# Mutations in a nanobody directed at a Lucilia cuprina Kunitz domain

The target is a BPTI/Kunitz inhibitor domain-containing protein from Lucilia cuprina, possibly a single domain of it.

Target sequence: MKVIHIISLIVVLFATYSSGQRCLGGPVTSVCAGDPNIGQTGANCVARILWFYNTAIRQCRRMLYLGCGGNDNRWCSYIDCKLGCRRGRL

Starting nanobody, numbered sequentially along the chain: QVKLEESGGGLVQAGRSLRLSCAASEHTPSYNITGWFRQAPGKERESVAVIRWSGDILSYADSVKGRFTISRDNAKKTLYLQMNSLKPEDTAVYYCAAFSSKYGDLDSWGQGTQVTVSS

Predicted starting complex, target first:
């Protein structure tokens, strides 16, 4: 039981650490569905260009992201979006 | 597709001011978010300031707060960036951008205008 809890904590730390290093403003896990959301402004919210998957046309597009909030249809690069959303093209 | 043309760039001395303009080929309800971005050599393009058609300012980069002002003239379909107290670090190509109302997806960039700030 205690070893399992330690392993679970280590896995959570790796997942969050890895996501935090992908890009500023990227979500923990990106998804290929839902309407994108540009998020909101605030202290320490840095606006930038990110990507989203447009399900209607099955394409990755650039989007404004205001730096905070939003949803998980948000991708750090075109390549990440295309590779992560390849199955949606079918 | 809205076509965007930046103007007003040039060489200026540090501490001086410059005003950039971005003329849009047309105004449509589909483009309610616009902004200024900049790219210095060897760096990624970064957001400078973003504004809604309503006049609501959405963001300024921390490095320009208090020095730069974004504004717009809807009748002239023109976006402005007033740049005061210019520093050599502000040297970059400045681009305007338009984003769709529904998703905020990038519709177009301008071709850019060079701003060079000498010490």
């Amino acid at each position: 039981m205690k070893v399992i809890h330690i392993i679970s904590l280590i896995v959570v730390l790796f997942a969050t650490y890895s996501s935090g290093q992908r890009c500023l403003g990227g979500p923990v896990t990106s998804v290929c569905a839902g309407d994108p959301n540009i998020g909101q402004t605030g202290a320490n919210c840095v606006a930038r260009i990110l990507w989203f998957y447009n399900t209607a046309i099955r394409q990755c597009r650039r989007m404004l992201y205001l730096g905070c909030g939003g949803n998980d249809n948000r991708w750090c690069s075109y390549i990440d979006c295309k590779l992560g959303c390849r199955r949606g093209r079918l | 597709q809205v076509k965007l043309e930046e103007s007003g760039g040039g060489l200026v001395q540090a501490g001086r001011s410059l005003r950039l303009s971005c003329a849009a080929s047309e105004h449509t309800p589909s483009y309610n978010i616009t902004g200024w971005f900049r790219q210095a050599p060897g760096k990624e393009r970064e957001s400078v300031a973003v504004i809604r058609w309503s006049g609501d300012i959405l963001s300024y980069a921390d490095s320009v707060k208090g020095r730069f002002t974004i504004s717009r003239d809807n009748a002239k379909k023109t976006l402005y960036l007033q740049m005061n107290s210019l520093k050599p670090e502000d040297t970059a190509v400045y681009y305007c951008a338009a984003f769709s109302s529904k998703y905020g997806d990038l519709d177009s960039w301008g071709q850019g205008t060079q701003v060079t700030v000498s010490s």

All structures and binding outcomes described here are computed, and none has been measured.

## V50M

The first variant replaces Val50, a CDR2 residue that rests against the target's Leu64, with methionine. The mutation is predicted to diminish binding. Met50 still meets Leu64, so the contacts do not explain the decline, although a longer, more flexible side chain may fit less snugly than compact valine. The starting design remains the parent sequence.

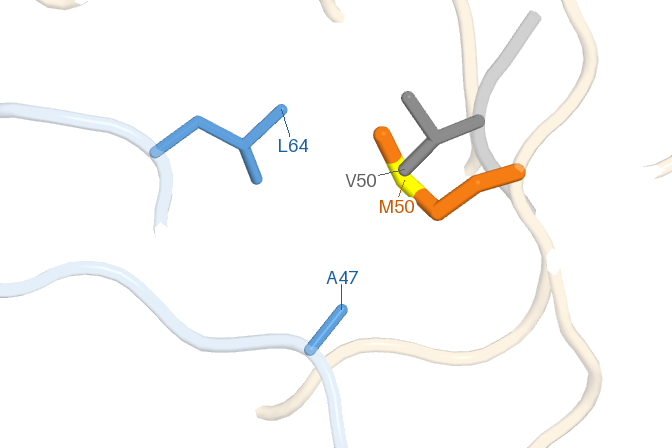
V50M beside target Ala47 and Leu64, with the old side chain in gray, the new one in orange and target residues in blue. Dashes in these pictures mark polar contacts in a single prediction; some don't hold up in repeat predictions, and the text doesn't count them.

## Y103F

Tyr103, in CDR3, lies against the target's Asp35, Pro36 and Phe52 and forms a hydrogen bond with Asp35. When phenylalanine takes its place, predicted affinity rises. Phe103 loses the hydrogen bond but keeps all three neighbours. The ring therefore seems to be what matters, and the hydroxyl may not repay the cost of shedding its water. Y103F enters the parent sequence.

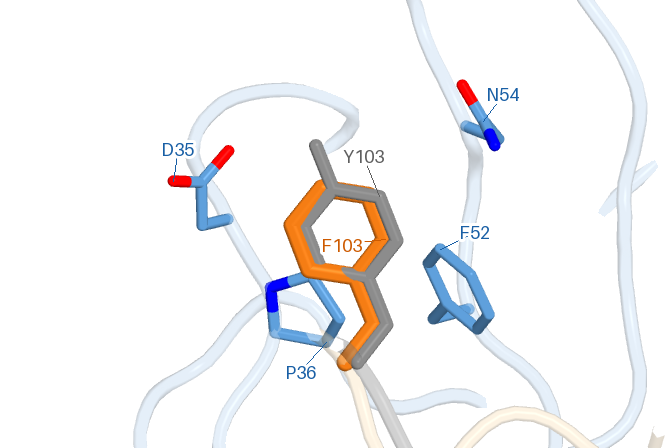
Y103F with target Asp35, Pro36, Phe52 and Asn54.

## L106E

Leu106 of CDR3 leans on the target's Arg62, and their backbones share a hydrogen bond. Glutamate at this position is predicted to diminish binding sharply.

Glu106 makes no lasting contact with the target. The binder's Asp107 pairs with Arg62 instead and its Leu58 shifts from Leu66 to Thr41, while Val50 leaves Leu64 and Asp105 loses its salt bridge to Arg61. A nearby arginine is no guarantee that an acid will help: leucine's hydrocarbon probably holds this stretch of backbone in place.

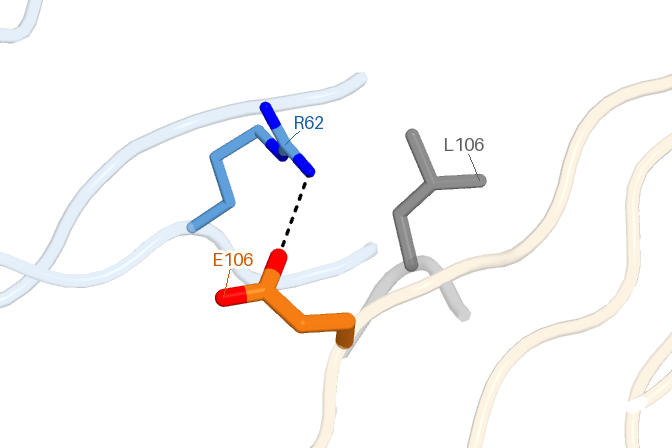
L106E near target Arg62, with the old binder superimposed on the new pose.

## G104R

Gly104, also in CDR3, forms a main-chain hydrogen bond with the target's Leu64. With arginine here, predicted affinity falls steeply.

Arg104 does not settle on the target, and the backbone bonds of both positions 104 and 106 disappear. The binder's Val50 and Phe103 part from Leu64 and Phe52, respectively, and new contacts from Asp105 to target Arg61 and Asp107 to target Arg62 do not compensate. A long, charged side chain seems difficult to accommodate where the two backbones meet.

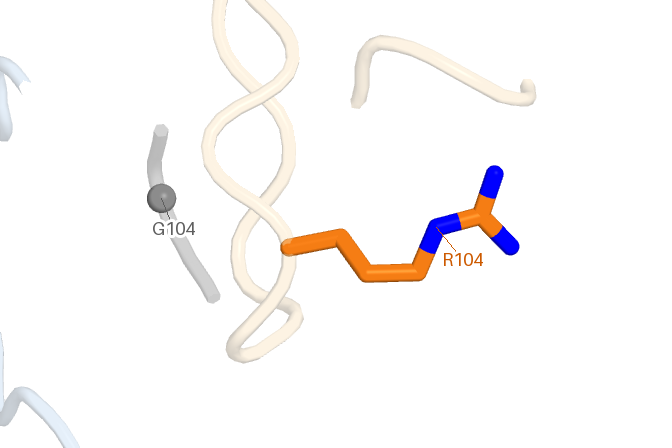
G104R with the old binder superimposed on the new pose, and no target residue near enough to be drawn.

## D105E

Asp105 in CDR3 touches the target's Phe52 and forms a salt bridge with Arg61. Lengthening it to glutamate is predicted to boost binding. Glu105 retains both interactions and also lies against Arg61, suggesting that the extra methylene adds packing while keeping the charges paired. The parent sequence now carries Y103F and D105E.

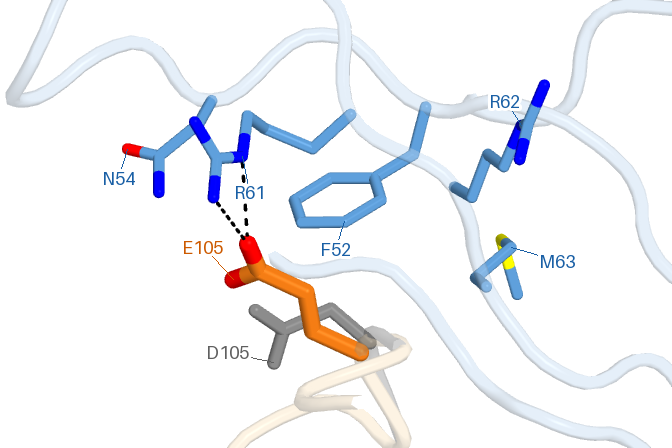
D105E among target Phe52, Asn54, Arg61, Arg62 and Met63.

## G104K

This variant puts lysine in place of Gly104, the backbone partner of the target's Leu64. Predicted affinity falls.

Lys104 preserves that bond and reaches target Ile38. The binder's Ile33 gains contact with Leu64 and its Glu44 forms a salt bridge with target Arg48, but Leu58 loses a backbone hydrogen bond to target Thr41. As with arginine, a long cationic side chain may nudge the binder out of position, here despite several added contacts.

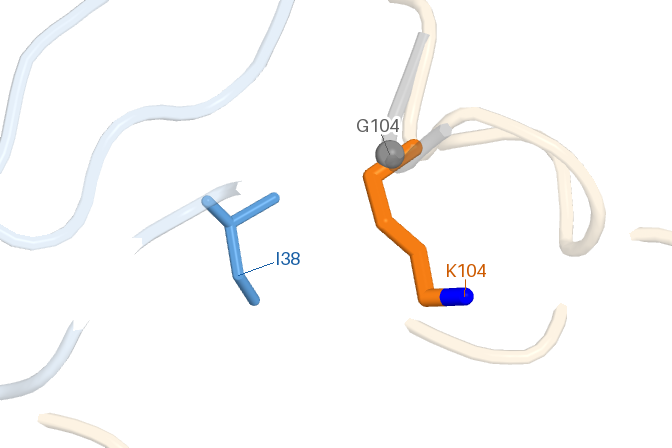
G104K beside target Ile38.

## F99L

Phe99 of CDR3 spans two hydrophobic target residues, Ile49 and Leu64. Exchanging it for leucine is predicted to diminish binding greatly.

Leu99 reaches only Leu64. The binder's Phe37, Arg45 and Leu58 find new packing against Leu64, Ile49 and Thr41, respectively, but Leu58 gives up its hydrogen bond, Phe103 leaves target Phe52, and Leu106 no longer leans on Arg62. Leucine is apparently too small to cover the patch that the ring fills.

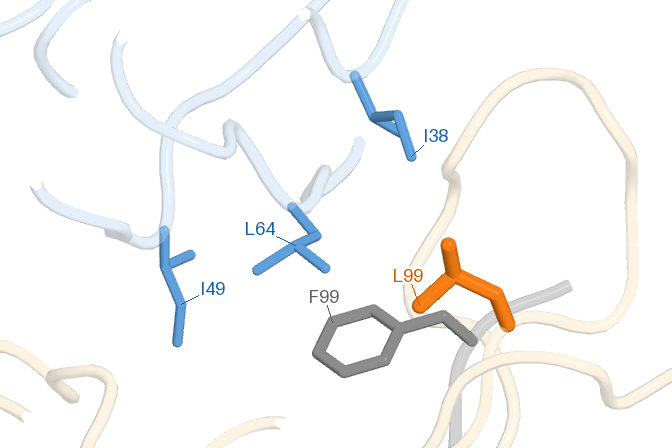
F99L with target Ile38, Ile49 and Leu64.

## L58S

In CDR2, Leu58 contacts the target's Leu66 and makes the backbone hydrogen bond to Thr41. Serine lowers the predicted affinity. Ser58 only grazes Thr41, and both original interactions are gone. Although serine has the same backbone atoms, the packing of one leucine against another may be what positions them for bonding.

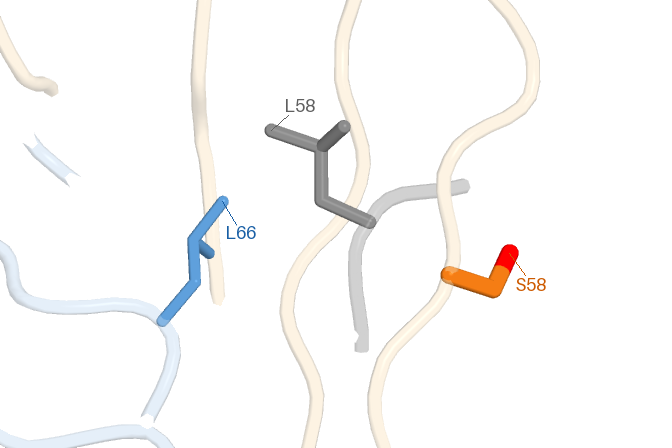
L58S beside target Leu66.

## G104A

Here Gly104, with its backbone bond to the target's Leu64, becomes alanine. Predicted affinity is essentially unchanged. Ala104 keeps the bond and adds a contact with target Ile38. The position thus appears to have room for a methyl group, though not comfortably for lysine or arginine. With no clear gain, the parent sequence keeps glycine.

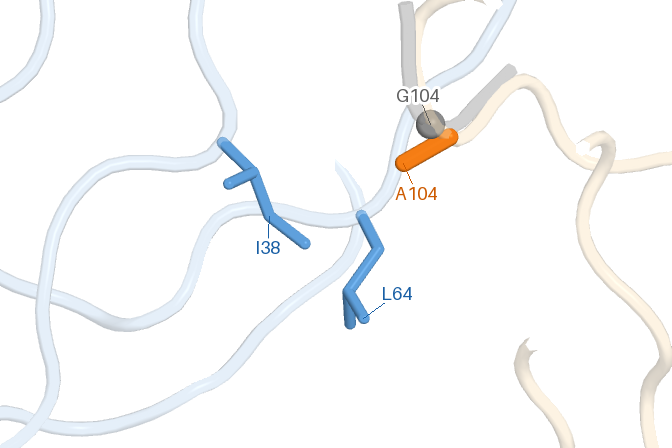
G104A with target Ile38 and Leu64.

## E105F

Glu105 lies against the target's Phe52 and Arg61 and pairs its charge with the latter. Mutation to phenylalanine brings a large fall in predicted affinity.

Phe105 touches Phe52 but loses Arg61 entirely. The binder's Phe103 also separates from Phe52, and Leu58 loses its bond to target Thr41. The likely cost is twofold: the salt bridge is removed, and the new ring may displace its aromatic neighbour.

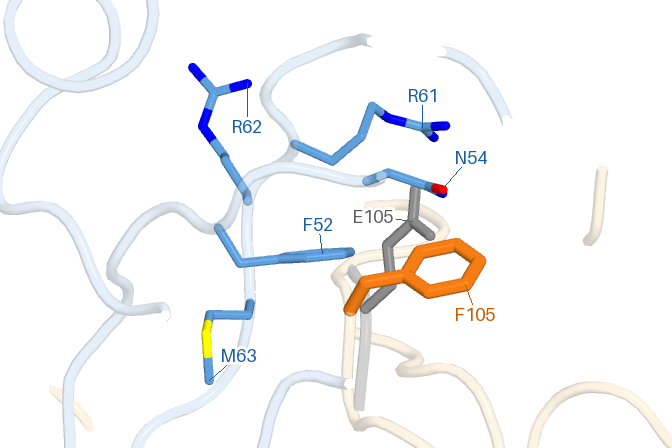
E105F among target Phe52, Asn54, Arg61, Arg62 and Met63.

## R52N

The binder's Arg52, in CDR2, only brushes the target's Ile38. Asparagine leaves predicted binding about where it was. Asn52 has no persistent partner on the target, which suggests that the original contact contributes little. The mutation is not carried forward.

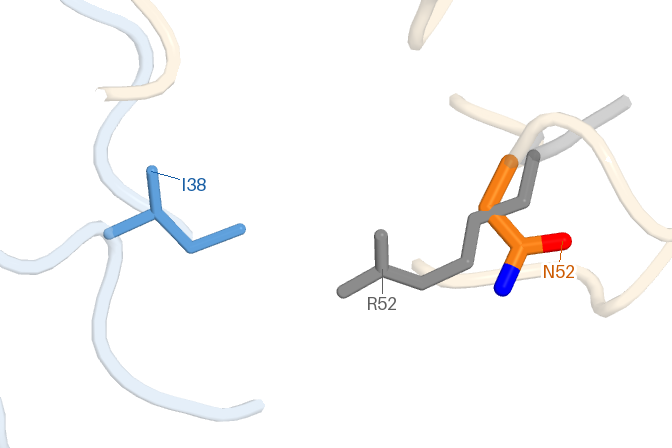
R52N near target Ile38.

## K102R

Lys102 belongs to CDR3 but does not consistently touch the target. Changing it to arginine makes no appreciable difference to predicted affinity. Arg102 comes marginally into contact with target Asp35 without forming a salt bridge, so the opposite charges seem too loosely associated to help. Lysine is retained.

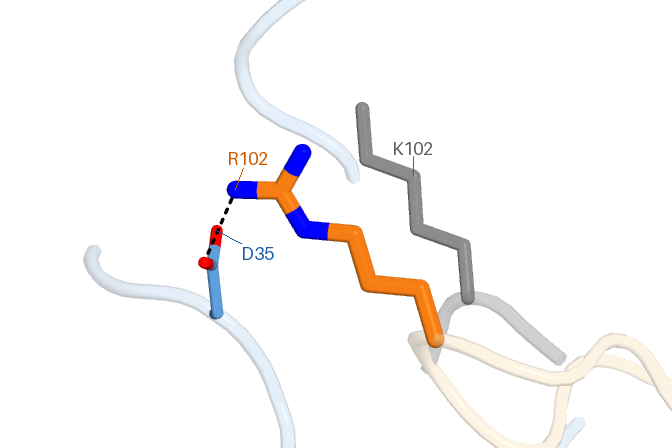
K102R near target Asp35.

## L106W

Tryptophan now replaces Leu106, which engages the target's Arg62 through both packing and a backbone bond. This is predicted to diminish binding severely. The variant cannot be placed on the target with confidence, so its contacts cannot be interpreted. The indole may simply be too large; together with the glutamate result, this points to a need for a nonpolar side chain of moderate size.

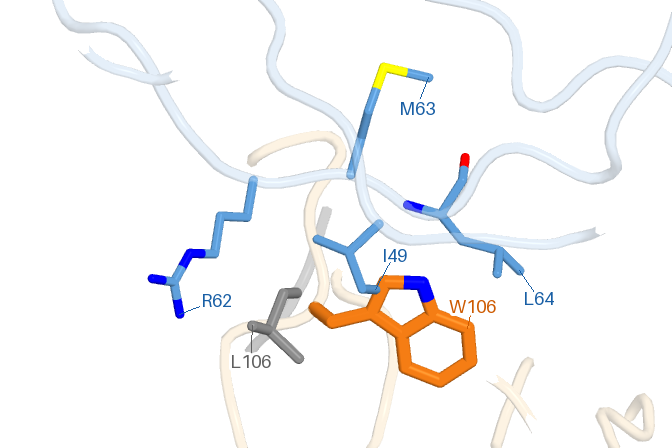
L106W superimposed on the earlier design's pose, with target Ile49, Arg62, Met63 and Leu64.

## E105S

In this variant Glu105, which contacts the target's Phe52 and forms the salt bridge to Arg61, is shortened to serine. Predicted affinity falls, though less than with phenylalanine. Ser105 keeps Phe52 and loses Arg61, with no losses elsewhere. This supports the inference that the Arg61 interaction matters in itself and that the aromatic ring carries an additional penalty.

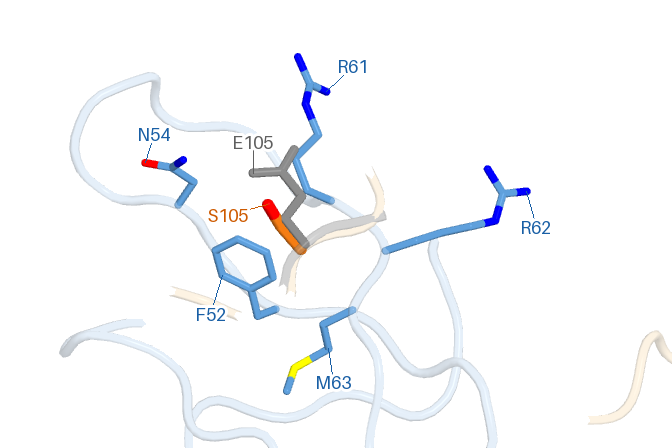
E105S among target Phe52, Asn54, Arg61, Arg62 and Met63.

## D107L

Asp107 of CDR3 has no stable contact with the target in the parent sequence. Leucine at this position is predicted to boost binding. Leu107 makes no such contact either, so the interface offers no direct explanation. An effect on loop conformation is possible, as is the removal of a charge that pairs with target Arg62 in the disrupted L106E and G104R poses. D107L joins Y103F and D105E in the parent sequence.

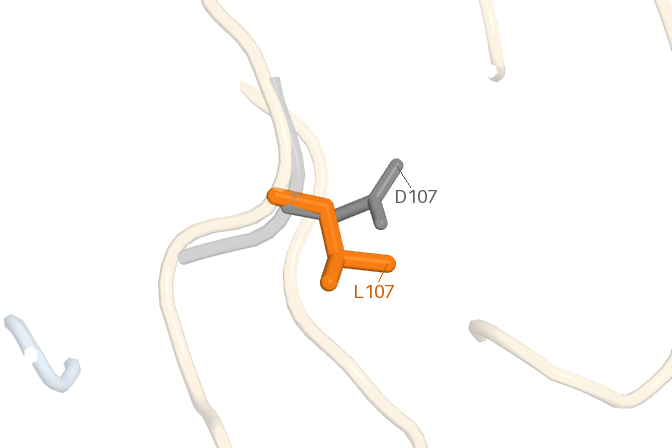
D107L, with no target residue near enough to be drawn.

## F99L with Leu107 present

Phe99, still bridging the target's Ile49 and Leu64, is changed to leucine in the updated parent sequence. The mutation is again predicted to diminish binding, though less severely than before. Leu99 holds only Leu64, and the binder's Leu58 loses its bond to target Thr41. These losses recur in both backgrounds, strengthening the inference that the full reach of the ring is needed.

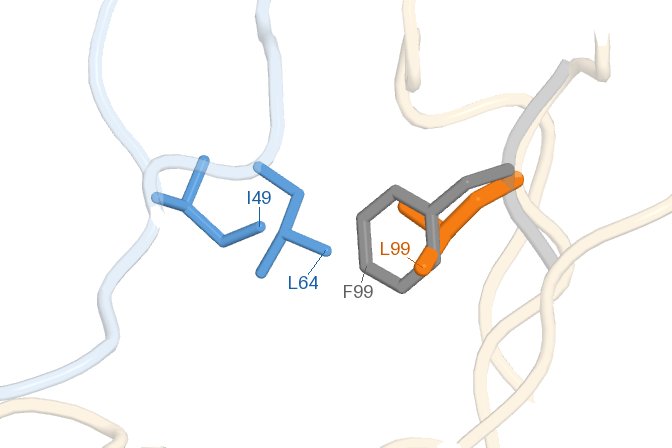
F99L with target Ile49 and Leu64.

## I33T

Ile33, in CDR1, makes only glancing contact with the target's Ile38 and Leu64. With threonine, predicted affinity holds roughly steady. Thr33 still skims Leu64 but no longer Ile38. The position seems peripheral enough to tolerate a smaller, more polar residue, and the parent sequence is left as it is.

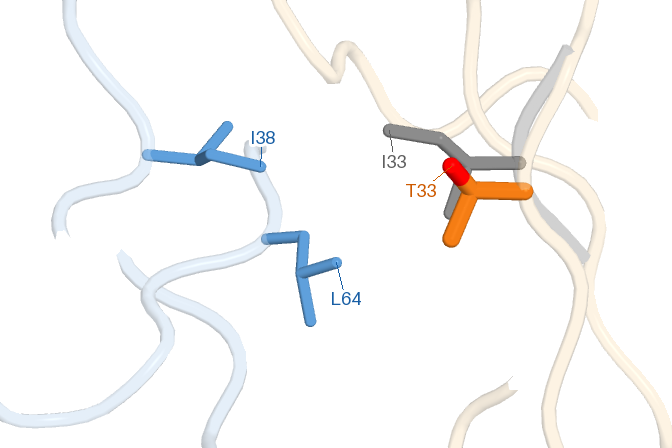
I33T near target Ile38 and Leu64.

## S59W

Ser59 of CDR2 sits just within reach of the target's Thr41, Ala47 and Leu66. Replacing it with tryptophan has little effect on predicted binding.

Trp59 settles against target Thr41, Val46 and Ala47 and forms a hydrogen bond with the backbone of Cys45. The binder's Ser47 also bonds to the backbone of target Ala47, while Leu58 loses its bond to Thr41. The gains and the loss may cancel, and the mutation is not adopted.

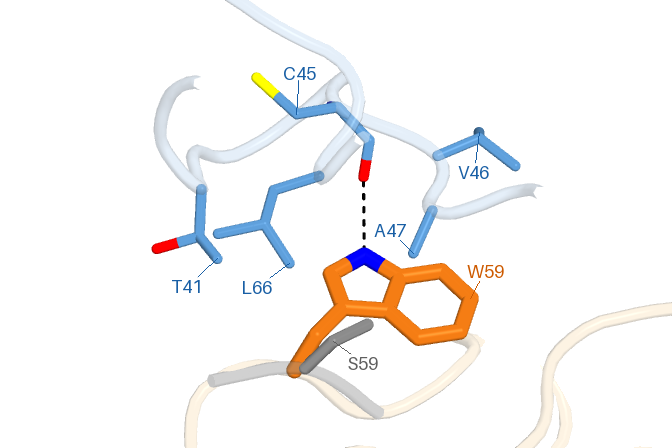
S59W with target Thr41, Cys45, Val46, Ala47 and Leu66.

## The resulting design

The best design combines Y103F, D105E and D107L. Its predicted affinity is far above that of the starting nanobody, and its interface is modelled with confidence.

Final sequence: QVKLEESGGGLVQAGRSLRLSCAASEHTPSYNITGWFRQAPGKERESVAVIRWSGDILSYADSVKGRFTISRDNAKKTLYLQMNSLKPEDTAVYYCAAFSSKFGELLSWGQGTQVTVSS

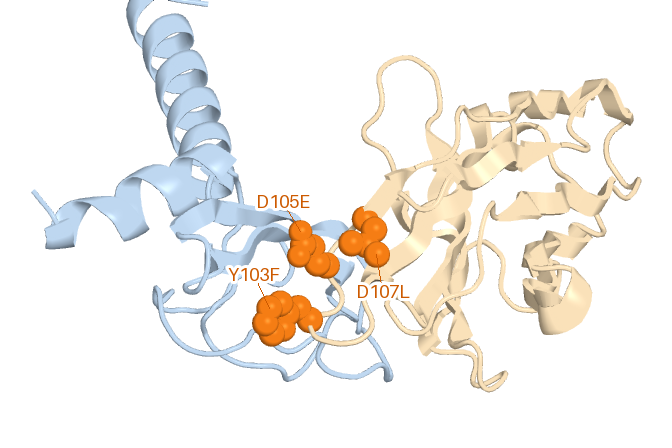
The whole final complex, with the target in pale blue, the binder in pale orange and side chains that differ from the start as orange spheres.

## What the target asks of a binder

The predictions favor a CDR3 that runs along the target strand from Arg61 to Leu64, with backbone hydrogen bonds from binder positions 104 and 106. Position 104 does best with glycine or alanine, and position 106 with leucine. Between them, glutamate at 105 offers both the charge and the length to engage target Arg61. Phenylalanine is preferred at 103, against target Asp35, Pro36 and Phe52, and leucine outperforms aspartate at 107 for reasons the contacts leave open.

The predictions also favor close hydrophobic coverage of target Ile49 and Leu64. The binder's Phe99 spans both, Val50 supports it at Leu64, and the framework residues Phe37 and Trp109, which were not varied, flank Ile49. Leu58 extends the interface to target Leu66 and Thr41.

The changes to avoid, on this computed evidence, are long basic residues at 104, loss of the acid at 105, glutamate or tryptophan at 106, methionine at 50, and smaller side chains at 58 or 99. Positions 33, 52, 59 and 102 tolerate the substitutions tried, but extra contacts at these margins bring no predicted benefit.